# Substitutions in a nanobody directed at a Bacteroides DUF3244 protein

The target is a DUF3244 domain-containing protein from unclassified Bacteroides.

Target sequence, possibly a single domain: MMKQILLMIGALFIYSLSFSMTQAPGKKIILKGGNTLIPSSSVQVTLDKDKTLTTTFNKDMDNVTITIKKQSGEVISIENMDAKEWDICPTNIPDYKEGEYIIEISTPDGELEGQF

Starting nanobody, numbered sequentially along the chain: QVQLQESGGGTVQPGGSLKLSCSAAPEFIRSTMDMGWFRQAPGQEREFVAGIYLSIDLTYYADSVKGRFTISRDNAMNAVYLQMNSVKAEDTAVYYCAAKLRTQGYVSRFDFDYWGQGTQVTVSS

Modelled complex:
Amino acid sequence: MMKQILLMIGALFIYSLSFSMTQAPGKKIILKGGNTLIPSSSVQVTLDKDKTLTTTFNKDMDNVTITIKKQSGEVISIENMDAKEWDICPTNIPDYKEGEYIIEISTPDGELEGQF
Amino acid sequence: QVQLQESGGGTVQPGGSLKLSCSAAPEFIRSTMDMGWFRQAPGQEREFVAGIYLSIDLTYYADSVKGRFTISRDNAMNAVYLQMNSVKAEDTAVYYCAAKLRTQGYVSRFDFDYWGQGTQVTVSS
């Protein structure tokens, strides 16, 4: 009885995980910095399997600059925008190598940064 | 060139459920597409209902349908769905599927290039 209960619980847990992760959305990039005006939760940054880095805005944010660069300093892209909630900014990363990049998200109210 | 085809419209009672489908041709729905559902009632402007960014599997909803409608896709990327639950009279409209092929740089959540012909949903007592 205990073994069958554990198997059923385990199967339900695995099923729940599979159901939730049926098409994994990509790797979330941890953002540092921010403040009470621009908390790290203001944006979400994900790297998908096609090596496109997508910044998603969780609220309206004016005069945003997104800079993606290599840790060597080489700039890959710069985008400036007045963003609305649920808008996105995708950028493909050519010849991607894990750990070699920085994303900077700058506004008049503060800055957020992530490595990927 | 993307051609969108909606299906699943019809008549449903208040509080009931209905599932709409959207397929694309000649290209299959791809992870590089952004998809959405809009609706238009007679005499009203077309309004956003639900959207999905397929590449990051992120969904978002108009406040009027949040908690009642769910946008999803099948595993083979053949269709995008709108599950409509707890429907109300104000949900009566023609429902349109919309798509945008992903570009680089800033993308507005309501900026779509391709539209289906629409499917009628009628919520009637």

All structures here are computed, and so is every judgment that binding rises, falls or holds; none is measured.

## T103P

Given T103P, the variant is expected to fall far short of the starting design in binding the target. The binder's T103, in CDR3, only grazes target P90, yet with proline the complex cannot be modelled reliably. Proline restricts backbone angles and lacks an amide hydrogen, so it may disturb the shape of the loop.

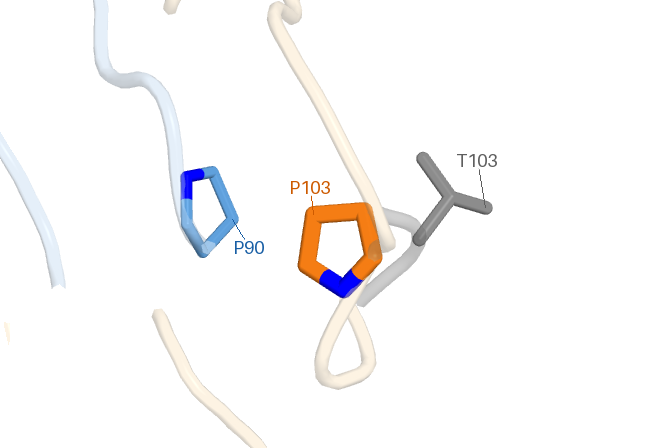
T103P beside target P90, with the old side chain in gray, the new one in orange and the target in blue. Each close-up shows one of several predicted models, with close polar atoms joined by dashes; the discussion ignores those that don't recur across predictions.

## G105L

For G105L, the predicted binding verdict is strongly unfavorable. The binder's G105, also in CDR3, forms a main-chain hydrogen bond with target P90, and leucine leaves no dependable binding arrangement. So close an approach of two backbones may leave little room for a side chain.

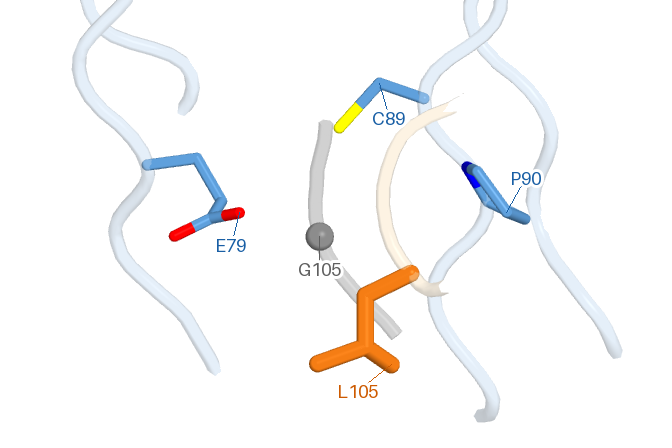
G105L with target E79, C89 and P90.

## G105Y

When G105Y is introduced, predicted binding is greatly weakened. Again, a design that bonds to target P90 gives way to one that cannot be placed with confidence. Since aliphatic and aromatic replacements fare alike, the position probably depends on glycine's small size or unusual backbone freedom.

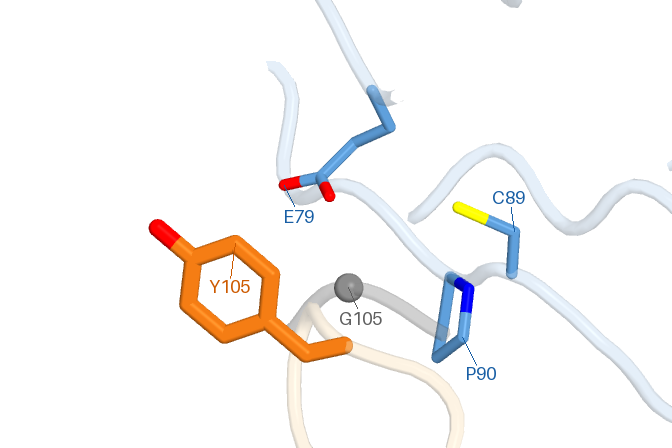
G105Y, laid onto the earlier design's pose, with target E79, C89 and P90.

## Q104D

With Q104D, the variant is expected to surpass the starting design. In CDR3, the binder's glutamine packs against target T91 and N92 and hydrogen-bonds to the backbone of both. Aspartate keeps the packing but only the bond to N92, while binder Y53 gains contact with target W86, and binder R102 with target I88. A shorter side chain may let the neighboring loops settle more closely. This variant becomes the working design.

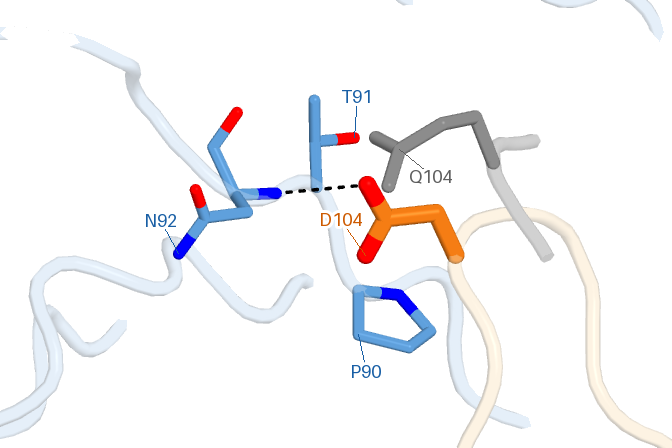
Q104D with target P90, T91 and N92.

## L58I

The computed verdict on L58I is favorable. In the working design, this CDR2 leucine rests on target T56, whereas isoleucine contacts both T56 and W86. Binder I56 also gains target T46, although binder V107 loses its packing on target I88. Branching nearer the backbone may fit the surface between threonine and tryptophan better. L58I is carried forward alongside Q104D.

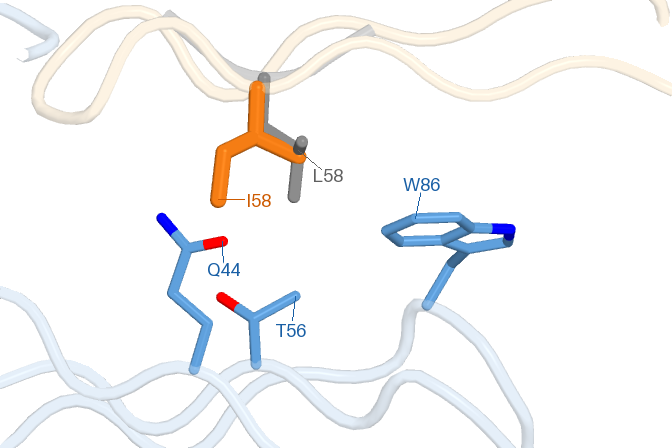
L58I with target Q44, T56 and W86.

## M33L

Introducing M33L weakens predicted binding. The binder's CDR1 methionine has no consistent partner at this stage. Leucine reaches target I88, and binder R109 picks up target K84, but binder R102 loses its contacts with target T54 and P90, and binder D104 no longer packs on target N92. The new hydrophobic contact appears to come at the expense of CDR3, so methionine stays.

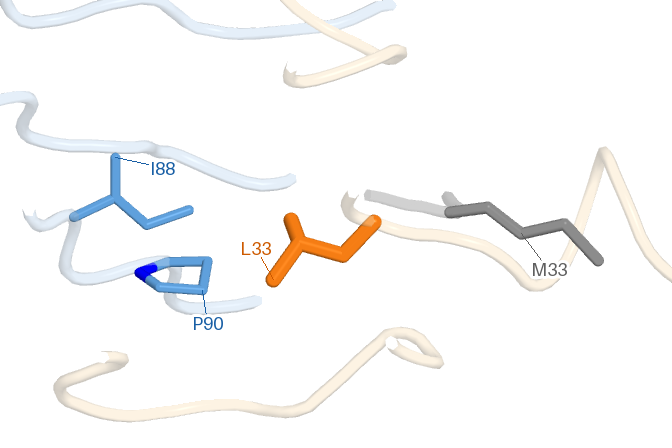
M33L with target I88 and P90, the old binder laid onto the new pose.

## R102L

Given R102L, the variant is expected to bind far less well than the working design. This CDR3 arginine hydrogen-bonds to target T54 and lies against P90, while leucine makes no lasting contact. Binder I58 also loses target T56, and binder Y106 loses target F57. Arginine's reach and polar tip probably both matter, and leucine offers neither.

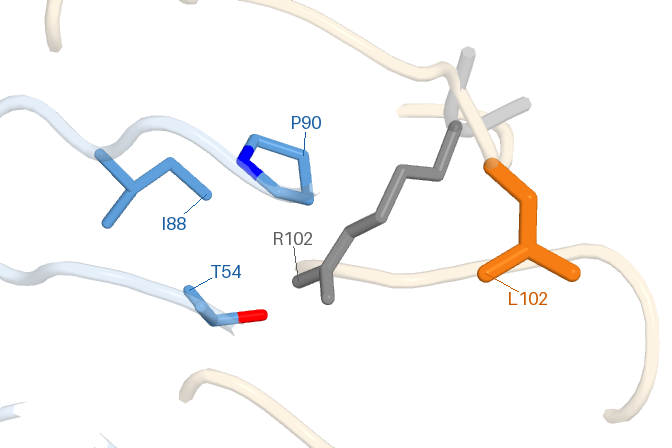
R102L with target T54, I88 and P90.

## R109A

For R109A, the predicted verdict is strongly unfavorable. In CDR3, the binder's R109 forms a salt bridge with target D87 and a hydrogen bond to the backbone of E85. Alanine loses both, although it retains packing on target W86 and the bond from its own backbone to D87. The nanobody shifts, and its Y106 loses target F57. The charged guanidinium group thus seems to anchor the loop on this acidic stretch.

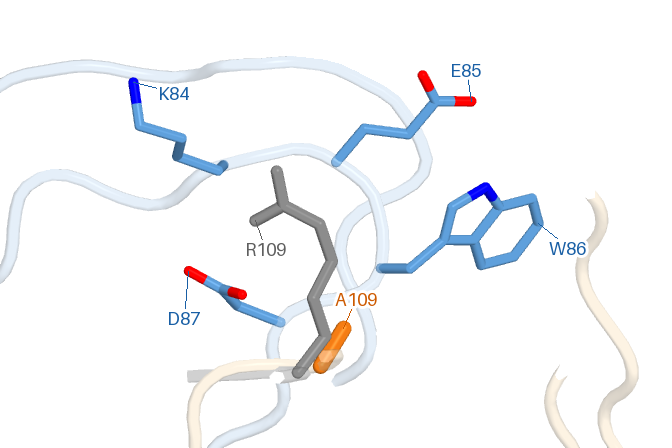
R109A with target K84, E85, W86 and D87.

## V107I

When V107I enters the working design, modelled binding drops sharply. The binder's CDR3 valine shares a main-chain hydrogen bond with target I88, whereas isoleucine lacks that bond and packs on P90. The nanobody moves: its R109 gains packing on target D87, but its I58 loses target T56 and W86, and its R102 loses the bond to target T54. One extra carbon may be enough to push the paired backbones out of alignment.

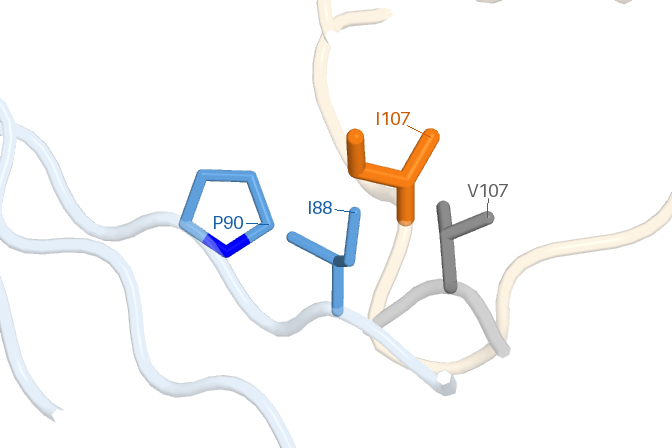
V107I with target I88 and P90, the old binder laid onto the new pose.

## D34S

With D34S, the variant is expected to outperform the working design. The CDR1 aspartate only brushes target I88, and serine has no regular contact, so the effect appears indirect. Binder S55 gains a hydrogen bond to target D48. Binder R102 exchanges target T54 and P90 for a salt bridge with D50, and binder Y106 loses target F57. Removing a negative charge may ease the approach to an acidic surface or free the arginine to turn toward it. D34S joins the working design.

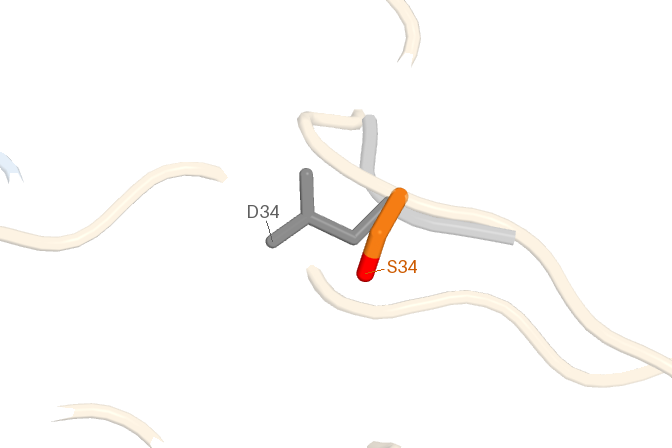
D34S, with the old binder laid onto the new pose and no target residue near enough to draw.

## Y60V

The computed verdict on Y60V is unfavorable. Tyrosine and valine at this CDR2 position both pack on target W86, and binder Y106 even gains contact with target F57 and a bond to the backbone of K84. These contacts do not explain the decline, though valine plausibly covers less of the tryptophan than an aromatic ring does.

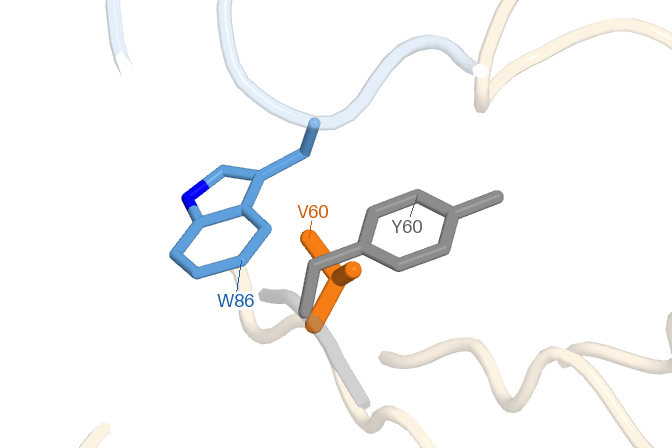
Y60V with target W86.

## Y53F

Introducing Y53F greatly weakens predicted binding. The binder's CDR2 tyrosine packs on target I88 and hydrogen-bonds to the backbone of W86. Phenylalanine preserves the packing but cannot make the bond. Because the two differ only by a hydroxyl, that bond is the likely reason for the large effect.

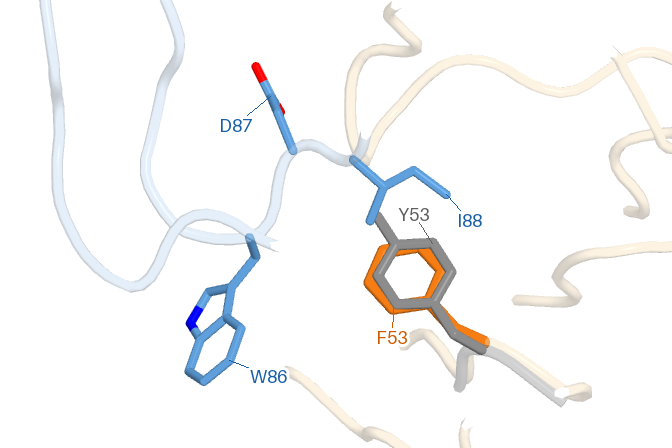
Y53F with target W86, D87 and I88.

## D104T

Given D104T, the variant is expected to roughly equal the working design. Aspartate packs on target T91 and N92 and bonds to the N92 backbone, while threonine packs on P90 and N92 without that bond. Together with Q104D, this suggests that compactness matters more here than charge or any particular hydrogen bond. Aspartate is retained.

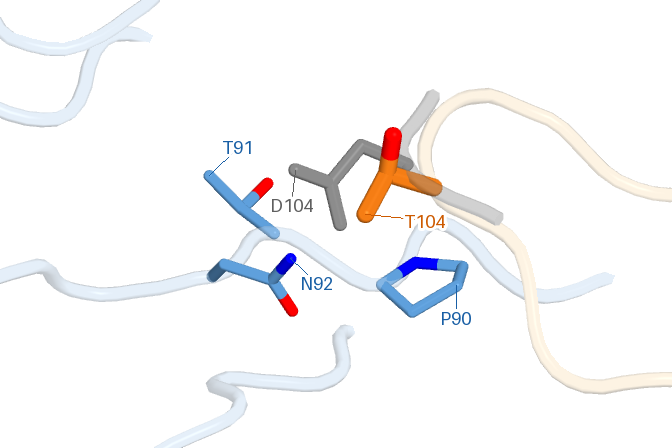
D104T with target P90, T91 and N92.

## T103F

For T103F, the predicted verdict is neutral. Like threonine, phenylalanine makes only glancing contact with target P90. Tolerance of so large a ring supports the inference that proline's effect arose from the backbone. Threonine remains in the working design.

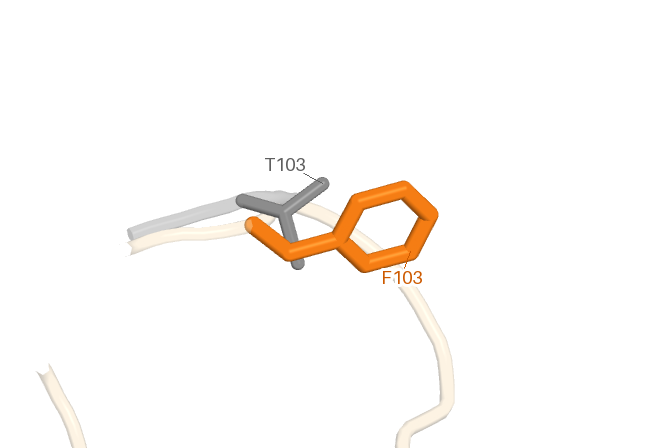
T103F, with no target residue near enough to draw.

## Y60F

When Y60F is introduced, predicted binding is essentially unchanged. Both rings pack on target W86, so this hydroxyl, unlike that of binder Y53, appears dispensable. Set beside Y60V, the result points to the ring as the useful feature. Tyrosine is kept.

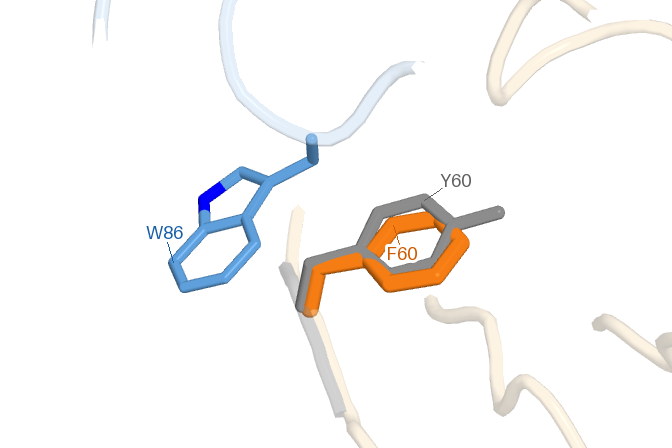
Y60F with target W86.

## The resulting design

The best design carries D34S/L58I/Q104D. It is predicted to bind far better than the starting nanobody, and its interface is modelled with confidence.

Final sequence: QVQLQESGGGTVQPGGSLKLSCSAAPEFIRSTMSMGWFRQAPGQEREFVAGIYLSIDITYYADSVKGRFTISRDNAMNAVYLQMNSVKAEDTAVYYCAAKLRTDGYVSRFDFDYWGQGTQVTVSS

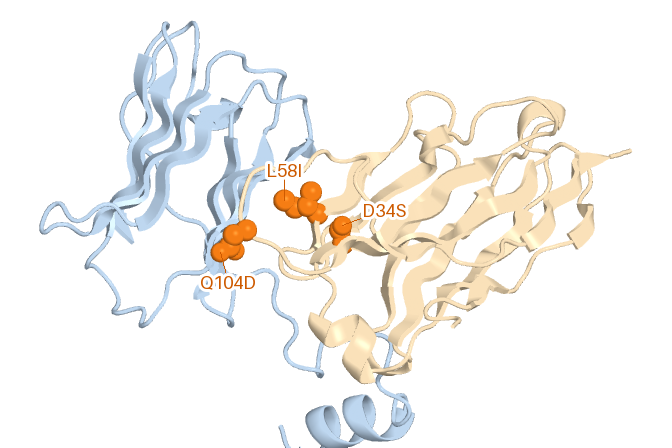
The final complex, with the target in pale blue, the binder in pale orange and side chains that differ from the start as orange spheres.

## What the predictions favor

The predictions favor a binder whose CDR3 lies closely along the target from D82 to N92. Binder G105 and V107 pair with the backbone of target P90 and I88, and enlarging either is disfavored. Between them, binder Y106, never varied, packs on target M81, A83 and D87. Binder position 104 suits a compact aspartate or threonine, while 103 accepts threonine or phenylalanine but not proline.

Around target W86, the models prefer tyrosine with its hydroxyl at binder position 53, isoleucine over leucine at 58, and an aromatic ring at 60. The acidic surface favors arginines at binder 109 and 102, which pair with target D87 and D50, and serine over aspartate at 34. Methionine is preferred to leucine at binder 33, where it packs on target I88 and P90 in the final model. Above all, the predictions argue against crowding or constraining the CDR3 backbone, and against removing either arginine or the hydroxyl of binder Y53.